The starting design is an antibody Fv set against a Rieske 2Fe-2S domain-containing protein from an unclassified Actinomyces. All structures and binding effects described here are calculated, with no measurements behind them.

Target sequence: MSFQVACEADLEPGNARAVTLNNSEGAELTIAVIRDTEGDWYAIDDTCPHGEVSLAEGDIGAACVECWAHSAEFDLRTGEETLPATSPVKTYPVKLVDQSVLVDLDN

Starting Fv: VH: QVQLQQSGAELVRPGTSVKVSCKASGYSLDEYAIQWIKQRPGQGLEWIGVIIPELGYIDYNANFKGKATLTADKSSSIVYMQLSSLTSDDSAVYFCARNKDKTGTELAYWGQGTTLTVSS VL: DVVMTQTPLSLPVSLGDQASISCSSSQSLLHSNGKTYLHWYLQKPGQSPKLLIYKVSNRYSGVPDRFSGSGSGTYFTLKISRVEAEDLGVYFCSQFSLLRATFGGGTKLEIK

Predicted complex (target, then binder):
Amino acid sequence: MSFQVACEADLEPGNARAVTLNNSEGAELTIAVIRDTEGDWYAIDDTCPHGEVSLAEGDIGAACVECWAHSAEFDLRTGEETLPATSPVKTYPVKLVDQSVLVDLDN
Amino acid sequence: QVQLQQSGAELVRPGTSVKVSCKASGYSLDEYAIQWIKQRPGQGLEWIGVIIPELGYIDYNANFKGKATLTADKSSSIVYMQLSSLTSDDSAVYFCARNKDKTGTELAYWGQGTTLTVSS
Amino acid sequence: DVVMTQTPLSLPVSLGDQASISCSSSQSLLHSNGKTYLHWYLQKPGQSPKLLIYKVSNRYSGVPDRFSGSGSGTYFTLKISRVEAEDLGVYFCSQFSLLRATFGGGTKLEIK
């Protein structure tokens, strides 16, 4: 478990932000930090598995995000595409401390 | 009732190390960030760093990298700050502090302070 | 890193005076959620700092209403409408960003 600060916890529900972070091996990752319409926080890989499209720019619902270019919808808890394919996106543990969002890129 | 109780005053020689403790009570240590702050006599407050024991998160002011080391013993609810290679510039009062609630940034709870005197 | 600057460094007053202390930041403290995490502390001689005002203008529990905070962006003010003896000490402003704290240099409120 290796939490690092990703961004401020200043998103309104239904919004997202892409951030660039480095994992413990020094690899650069782009992470979508999402606050869903219910106010819950998630972190996933920002790149849609179906193409080079930012998921942080997608349509955000309750525990889900829809890719704007492909109409693919992902469960933010599991990363699984809801229908029909199994092209999942990686999810990362998230914690809120003070007004900061922390993510664990090594899990 | 949240309480942070710090270890007692230290009188030490230059070039040595010292370890200051901050014992938390009235809440679970692993839910919150603990901040450390330095205050030289008659001077302002200088942020040293932060530790969140549950998350294994530690960060430092650049001026204290290599000087301060933050650790925690979650089973005893104690956070430690070790200061190394002590010089007269390290003579100060050191505080531990905790935010008001889990999402607050305001430091509502402060330890009583630990006076460190580095004397040749 | 955010630099916090306080003025004045020393503010001599008579009891019953109004007092005003300024704090400025090297960059805007306004977050995209419309909130500003700028706080004020009072440290009396021989004591730990005590939280006074949080998020610019909110008085912490037990803080008298003669204390008020205001400001936005990069410039903030703490005012005391009628200074009492218990108000003497050093006032600090602070901000926190990404779990990192920065304090102003302090303003000593003292009897002239």
């Amino acid at each position: 478990m290796s939490f690092q600060v990703a961004c401020e916890a200043d998103l309104e529900p239904g919004n997202a932000r892409a951030v660039t972070l480095n994992n413990s091996e020094g690899a650069e990752l782009t992470i979508a930090v999402i606050r869903d319409t219910e106010g819950d926080w998630y972190a996933i890989d920002d790149t849609c598995p179906h193409g080079e499209v930012s998921l942080a720019e997608g349509d955000i619902g309750a525990a889900c995000v829809e890719c704007w270019a492909h109409s693919a919808e992902f469960d933010l808890r599991t990363g699984e595409e809801t229908l029909p394919a199994t092209s999942p996106v990686k999810t990362y543990p998230v914690k809120l401390v003070d007004q900061s969002v922390l993510v664990d890129l090594d899990n | 009732q949240v309480q942070l109780q710090q270890s007692g005053a230290e009188l030490v020689r230059p070039g040595t190390s010292v370890k200051v403790s901050c014992k938390a009570s009235g809440y679970s240590l692993d839910e919150y960030a603990i901040q450390w702050i330095k205050q030289r006599p008659g001077q302002g407050l200088e942020w040293i760093g932060v530790i969140i024991p549950e998350l294994g998160y530690i960060d430092y002011n650049a001026n204290f990298k290599g000087k301060a080391t933050l650790t925690a013993d979650k089973s005893s609810s104690i956070v430690y700050m070790q200061l190394s290679s002590l010089t007269s510039d390290d003579s100060a009062v050191y505080f531990c502090a905790r935010n008001k609630d889990k999402t607050g940034t305001e430091l509502a709870y402060w330890g009583q302070g630990t006076t460190l005197t580095v004397s040749s | 890193d955010v630099v916090m600057t306080q003025t004045p460094l020393s503010l001599p007053v008579s009891l019953g005076d109004q007092a005003s202390i300024s704090c400025s930041s090297s960059q805007s403290l306004l977050h995209s959620n419309g909130k500003t995490y700028l706080h004020w502390y009072l440290q009396k001689p021989g004591q730990s700092p005590k939280l006074l005002i949080y998020k610019v203008s909110n008085r912490y529990s037990g803080v008298p209403d003669r204390f008020s905070g205001s400001g936005s962006g990069t410039y903030f003010t703490l005012k005391i409408s009628r200074v009492e003896a218990e108000d003497l000490g050093v006032y600090f402003c602070s901000q926190f960003s990404l779990l990192r704290a920065t304090f102003g240099g302090g303003t000593k409120l003292e009897i002239k």

H: and L: mark heavy- and light-chain residues, numbered sequentially along each chain; residues without a prefix belong to the target.

CDR-H2 lies across the target's strands, with H:Ile52, H:Leu55 and H:Tyr57 covering Phe3, Gln4, Val5, Lys95, Val97 and Leu102. CDR-H3 meets the loop at Asp98 and Gln99. CDR-L3 reaches from that loop to Val5, Cys7 and Glu8, while CDR-L1 touches Glu8, Asp10 and Gln99.

## Step 1: H:Leu55, H:Asn99 and H:Thr103

The swaps are H:Leu55→Ile, H:Asn99→His and H:Thr103→His. The leucine in CDR-H2 rests against Phe3 and Lys95. In CDR-H3, the asparagine hydrogen-bonds to Asp98 and the threonine's backbone to Gln99.

The set is predicted to be tolerated, with no real change, so the starting design remains the current lead. Each replacement keeps its predecessor's partners, which probably explains the tie. Nearby, H:Glu54 gains a salt bridge with Lys95, while Glu8 trades a hydrogen bond with L:Leu98 for one with L:His31.

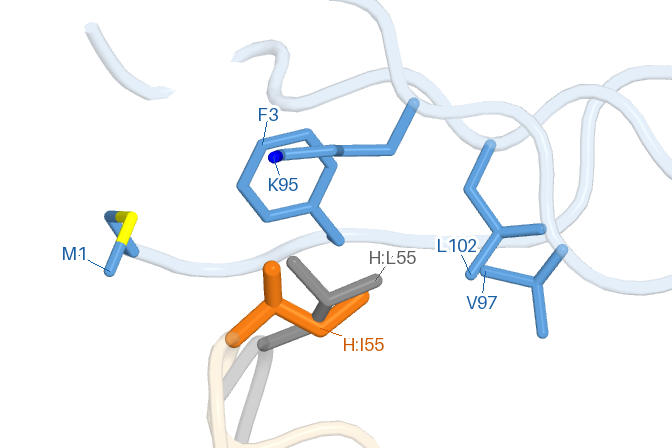
H:Leu55→Ile near Met1, Phe3, Lys95, Val97 and Leu102, with the old side chain gray, the new one orange and target residues blue. In every panel, a dashed line is a polar contact in that particular model; some don't hold up in repeat predictions, and the text doesn't count them.

## Step 2: H:Leu55, L:His31 and L:Phe96

H:Leu55→Phe comes with L:His31→Leu and L:Phe96→Arg. H:Leu55 touches Phe3 and Lys95, L:His31 in CDR-L1 lies against Glu8, and L:Phe96 in CDR-L3 has no lasting target contact.

This combination is predicted to improve binding greatly and becomes the current lead. H:Phe55 extends its reach to Val97 and Leu102, L:Leu31 spans Glu8 and Asp10, and L:Arg96 forms a salt bridge with Asp98. H:Glu54 also pairs with Lys95. Fuller hydrophobic coverage and complementary charges are plausible contributors, but this step cannot apportion the credit.

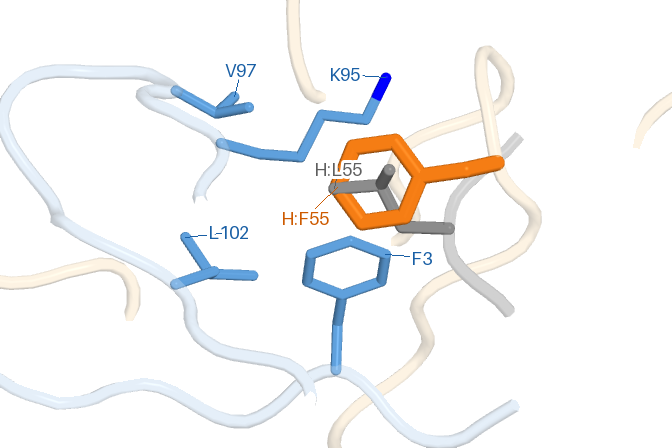
H:Leu55→Phe beside Phe3, Lys95, Val97 and Leu102.

## Step 3: H:Tyr32, L:Tyr37 and L:Arg96

Next come H:Tyr32→Leu, L:Tyr37→Phe and L:Arg96→Asn. H:Tyr32 in CDR-H1 only grazes Asp98, L:Tyr37 in CDR-L1 leans on and hydrogen-bonds to Gln99, and L:Arg96 holds the salt bridge with Asp98.

Together they are computed to be highly unfavorable, and no reliable docking emerges. Losing the arginine's reach and charge is a likely cause, though either tyrosine swap could contribute.

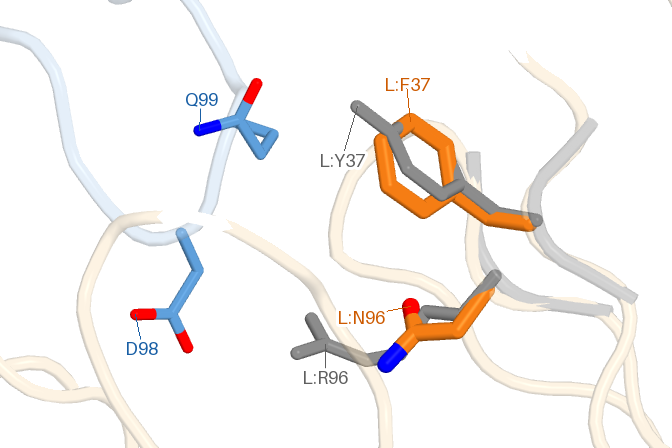
L:Tyr37→Phe and L:Arg96→Asn near Asp98 and Gln99, with the variant laid onto the earlier pose.

## Step 4: H:Tyr57

H:Tyr57→Glu replaces a CDR-H2 ring that lies against Phe3 and Leu102.

The swap is predicted to destabilize the complex severely, leaving the Fv's placement uncertain. A carboxylate is costly to strip of water, and it probably cannot replace an aromatic face on this nonpolar patch.

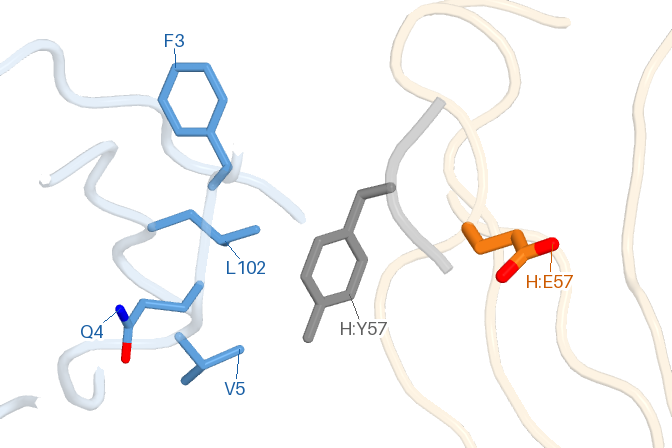
H:Tyr57→Glu overlaid on the earlier pose, near Phe3, Gln4, Val5 and Leu102.

## Step 5: L:Leu99

In CDR-L3, L:Leu99 nestles against Val5, Ser100 and Leu102, and its backbone hydrogen-bonds to Ser100. The swap is L:Leu99→Ala.

A large impairment of binding is predicted, with no dependable bound structure. Alanine offers the same backbone groups, so the missing hydrophobic bulk is the likelier explanation.

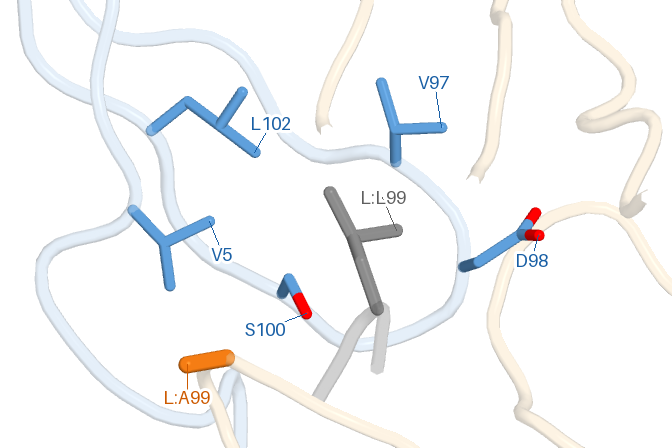
L:Leu99→Ala superposed on the earlier pose, with Val5, Val97, Asp98, Ser100 and Leu102.

## Step 6: H:Ala33

H:Ala33→His changes a CDR-H1 residue that just brushes Val97 and Asp98.

Histidine is predicted to be very damaging here, and the complex cannot be modelled with confidence. The alanine's light contact may reflect a tight space, where a ring would crowd the target loop or neighboring binder residues.

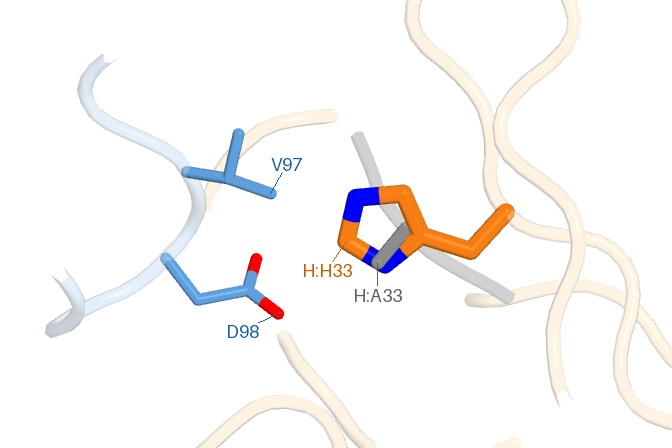
H:Ala33→His next to Val97 and Asp98.

## Step 7: L:Arg96

L:Arg96→Gly removes the side chain that pairs with Asp98, with no accompanying swaps.

The result is computed to be strongly unfavorable, without a trustworthy pose. This isolates the arginine as important to the current lead. Its hold on Asp98 is the probable reason, although glycine may also loosen CDR-L3.

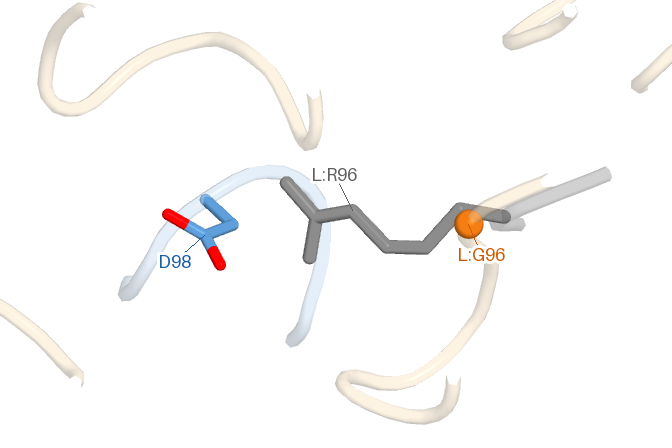
L:Arg96→Gly with Asp98.

## Step 8: L:Leu31

L:Leu31→His restores the starting residue where leucine now lies along Glu8 and Asp10.

The reversion is predicted to impair binding sharply, and no convincing arrangement is found. Leucine therefore matters in this background, perhaps because it fits the carbon portions of those acidic residues better. The contacts do not explain why histidine docks in the starting design yet fares so poorly here.

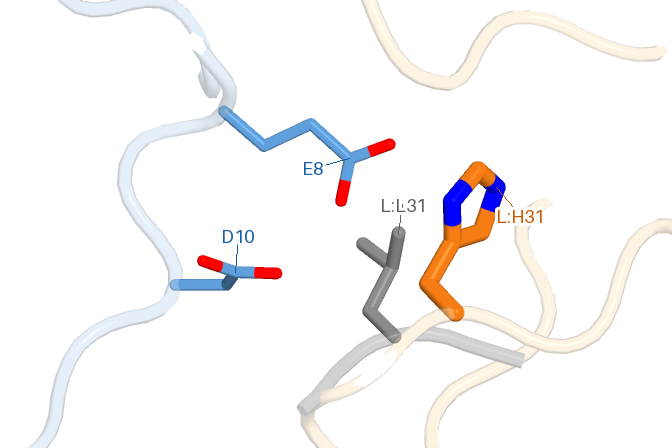
L:Leu31→His beside Glu8 and Asp10.

## Step 9: H:Tyr57

H:Tyr57→Asn puts a small, neutral amide in place of the ring touching Phe3 and Leu102.

It is predicted to destabilize the complex greatly, and the binding mode is unresolved. Since glutamate and asparagine both fare badly, charge alone cannot be the explanation; the loss of a broad aromatic surface fits both.

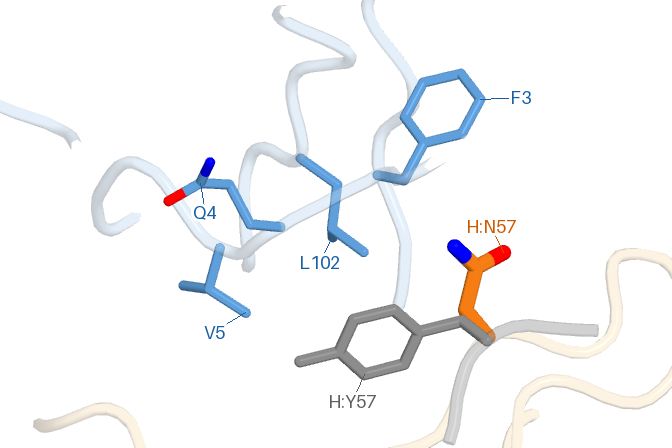
H:Tyr57→Asn placed on the earlier pose, alongside Phe3, Gln4, Val5 and Leu102.

## Step 10: H:Ala33, H:Gly104 and L:Arg96

This step combines H:Ala33→Gly, H:Gly104→Glu and L:Arg96→Lys. The alanine skims Val97 and Asp98, the CDR-H3 glycine skims Asp98 and Gln99, and the arginine is paired with Asp98.

The variant is computed to be unfavorable and is set aside. L:Lys96 keeps the salt bridge, but neither H:Gly33 nor H:Glu104 holds a steady contact. Contacts around the loop rearrange: H:Thr105 moves from Gln99 to Asp98, and H:Lys102 loses a backbone hydrogen bond to Gln99. Keeping the charge pair is not enough, though no single swap can be blamed.

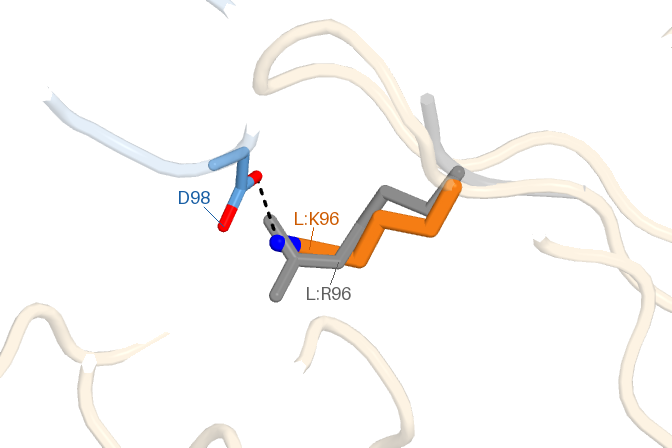
L:Arg96→Lys at Asp98, with the old binder laid onto the new pose.

## Step 11: L:Leu98

L:Leu98 in CDR-L3 sits along the strand bearing Val5, Cys7 and Glu8. Here the swap is L:Leu98→Asn.

The predicted damage is large, and the Fv finds no well-defined position. Asparagine is close to leucine in size but polar, which suggests that the surface around Val5 and Cys7 needs a nonpolar partner.

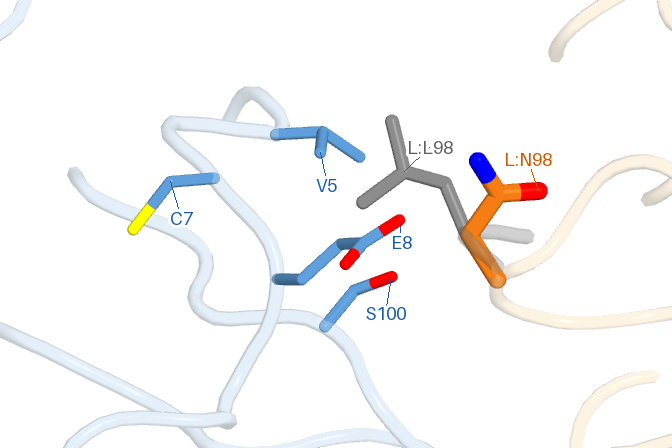
L:Leu98→Asn among Val5, Cys7, Glu8 and Ser100.

## Step 12: L:Ser32

L:Ser32→Leu alters a CDR-L1 serine that hydrogen-bonds to Arg17 and to both the backbone and side chain of Asp10.

The swap is predicted to be advantageous, and this variant takes over as the current lead. L:Leu32 rests against Asp10 and keeps its own backbone hydrogen bond to it, while L:Asn33 gains a backbone-to-backbone bond with the same residue. Closer packing and backbone pairing seem to outweigh the hydroxyl's bonds, which water may readily replace.

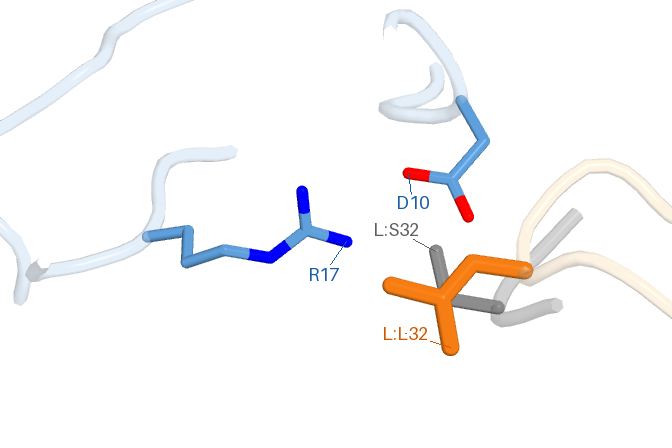
L:Ser32→Leu beside Asp10 and Arg17.

## Step 13: L:Leu99

L:Leu99→Glu is tried where leucine now contacts Val5, Val97, Asp98, Ser100 and Leu102, with its backbone bonded to Ser100.

Binding is predicted to be badly impaired, and no credible pose results. Like alanine, glutamate probably fails to supply the nonpolar bulk this site needs, and it also brings a negative charge near Asp98.

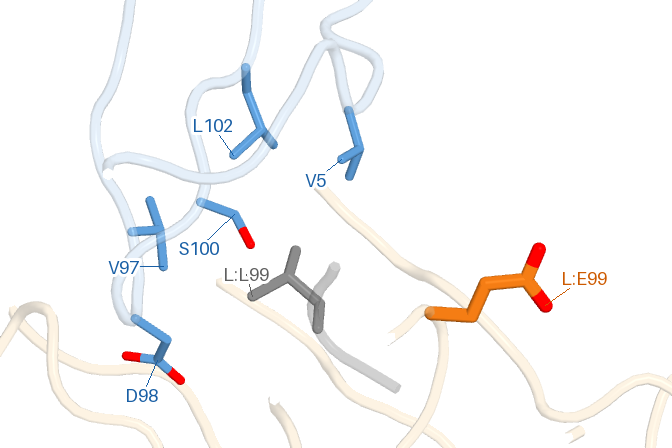
L:Leu99→Glu mapped onto the earlier pose, with Val5, Val97, Asp98, Ser100 and Leu102.

## Step 14: L:Leu31, L:Ser97 and L:Leu99

L:Leu31→Val and L:Ser97→Thr accompany L:Leu99→Glu. L:Leu31 touches Glu8 and Asp10, L:Ser97 in CDR-L3 grazes Glu8, and L:Leu99 occupies the site around Val5 and Leu102.

The trio is computed to be very unfavorable, with the docking left in doubt. The glutamate does comparable predicted harm alone, so all that can be said of valine and threonine is that they do not rescue it.

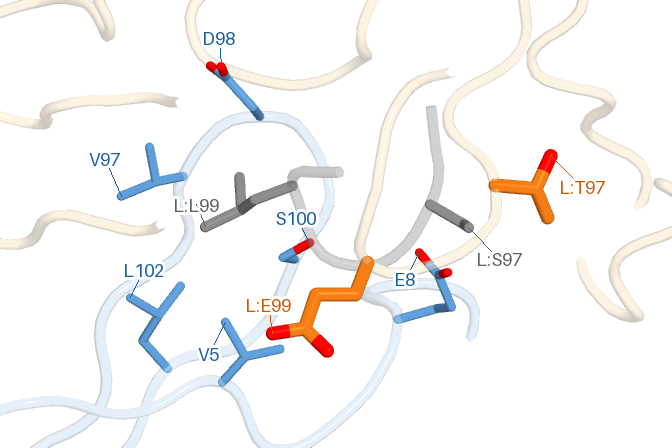
L:Leu99→Glu and L:Ser97→Thr on the earlier pose, near Val5, Glu8, Val97, Asp98, Ser100 and Leu102.

## Step 15: H:Ala33, L:Arg96 and L:Leu99

The swaps are H:Ala33→Leu, L:Arg96→Ile and L:Leu99→Tyr. The alanine lightly touches Val97 and Asp98, the arginine lies against Asp98 in a salt bridge, and the leucine sits between Val5 and the stretch from Val97 to Leu102.

Strong destabilization of the complex is predicted, and no pose can be trusted. Crowding by H:Leu33 or L:Tyr99 and loss of the arginine are all plausible causes, but they cannot be separated.

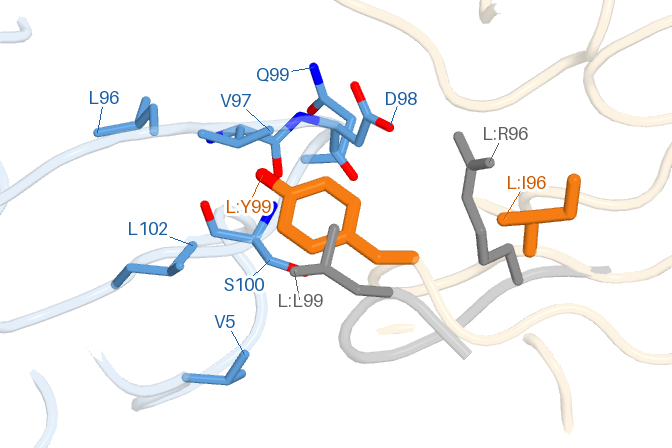
L:Leu99→Tyr and L:Arg96→Ile laid onto the earlier pose, with Val5, Leu96, Val97, Asp98, Gln99, Ser100 and Leu102.

## Step 16: L:Tyr37

L:Tyr37→Ile replaces the CDR-L1 tyrosine that presses against Gln99 and hydrogen-bonds to it.

This swap is predicted to stabilize the complex and is carried forward in the current lead. The isoleucine itself makes no persistent target contact. Elsewhere, the H:Ala33 backbone bonds to Asp98, H:Ile52 reaches Leu102 and L:Leu32 reaches Arg17, while H:Asn99 and H:Lys102 lose their hydrogen bonds to Asp98 and Gln99, respectively. Removing the ring may let the target settle differently between the chains, an indirect benefit.

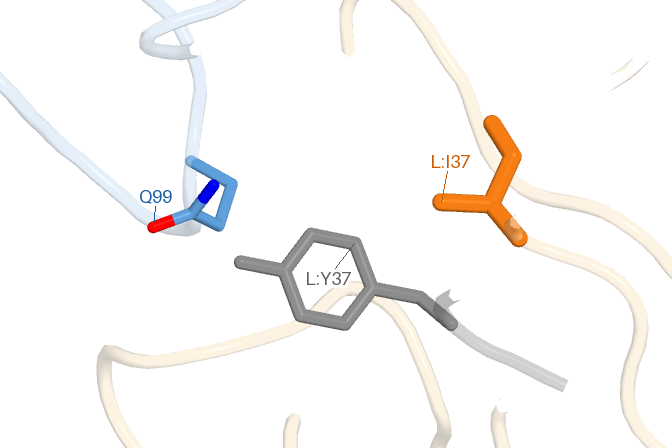
L:Tyr37→Ile near Gln99.

## Step 17: L:Arg96

In the current lead, L:Arg96 lies against Asp98 and hydrogen-bonds to its backbone. The swap is L:Arg96→His.

Histidine is predicted to be highly damaging. It holds no steady target contact, and the pose shifts, breaking the backbone bonds from H:Ala33 to Asp98 and from L:Leu99 to Ser100, along with the H:Ile52 contact with Leu102. Arginine's length and hydrogen-bonding head appear to hold this loop in place, a role that goes beyond charge.

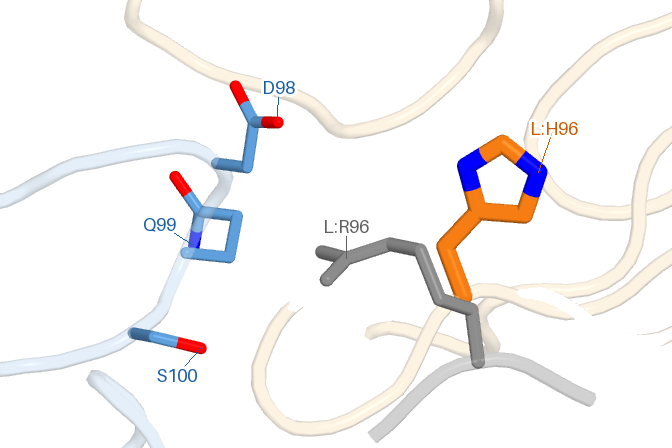
L:Arg96→His with Asp98, Gln99 and Ser100.

## Step 18: H:Asn99

H:Asn99→Lys changes the CDR-H3 asparagine that rests against Asp98.

The swap is computed to be strongly unfavorable, so the current lead stands. Lysine does form a salt bridge with Asp98, and L:Leu99 regains contact with that residue. However, H:Ile52 loses Leu102 and L:Leu99 loses its bond to Ser100. Fitting a long cation near L:Arg96 may cost more than the new charge pair returns.

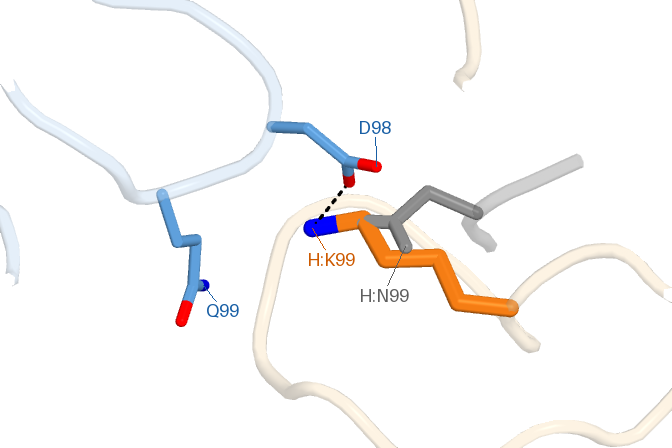
H:Asn99→Lys beside Asp98 and Gln99.

## The final design

The best design overall comes from step 16 and carries H:Leu55→Phe, L:His31→Leu, L:Ser32→Leu, L:Tyr37→Ile and L:Phe96→Arg. It is predicted to improve binding greatly over the start, and its interface is modelled with confidence.

Final Fv: VH: QVQLQQSGAELVRPGTSVKVSCKASGYSLDEYAIQWIKQRPGQGLEWIGVIIPEFGYIDYNANFKGKATLTADKSSSIVYMQLSSLTSDDSAVYFCARNKDKTGTELAYWGQGTTLTVSS VL: DVVMTQTPLSLPVSLGDQASISCSSSQSLLLLNGKTILHWYLQKPGQSPKLLIYKVSNRYSGVPDRFSGSGSGTYFTLKISRVEAEDLGVYFCSQRSLLRATFGGGTKLEIK

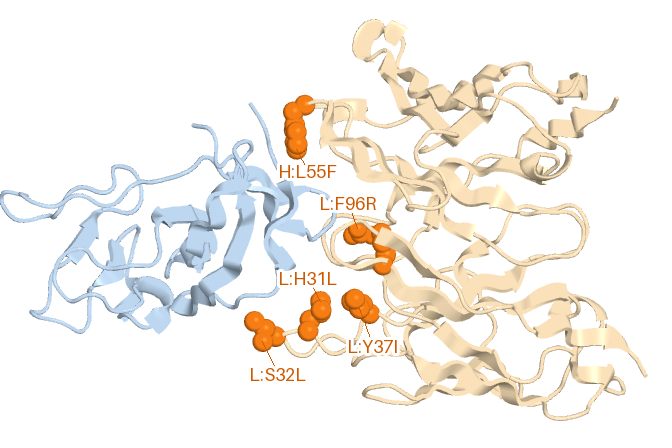
The whole final complex, with the target pale blue, the binder pale orange and side chains that differ from the start as orange spheres.

## What this target wants

The predictions favor hydrophobic coverage of Phe3, Val5, Cys7, Val97 and Leu102. That means an aromatic ring at H:57 and leucines at L:98 and L:99, where the smaller or more polar replacements all score far worse. H:Ile52 and H:Phe55 complete the cover, with H:Glu54 pairing with Lys95 alongside, though none of these is tested alone.

At the Asp98 loop, the predictions favor arginine at L:96, a small alanine at H:33 and isoleucine over tyrosine at L:37. Around Asp10, they favor leucines at L:31 and L:32, supported by backbone hydrogen bonds.

They weigh against shortening L:Arg96, adding bulk at H:33, placing carboxylates on the hydrophobic patch and introducing lysine at H:99. Despite this target's acidic surface, a close fit is predicted to count for more than an extra salt bridge or side-chain hydrogen bond.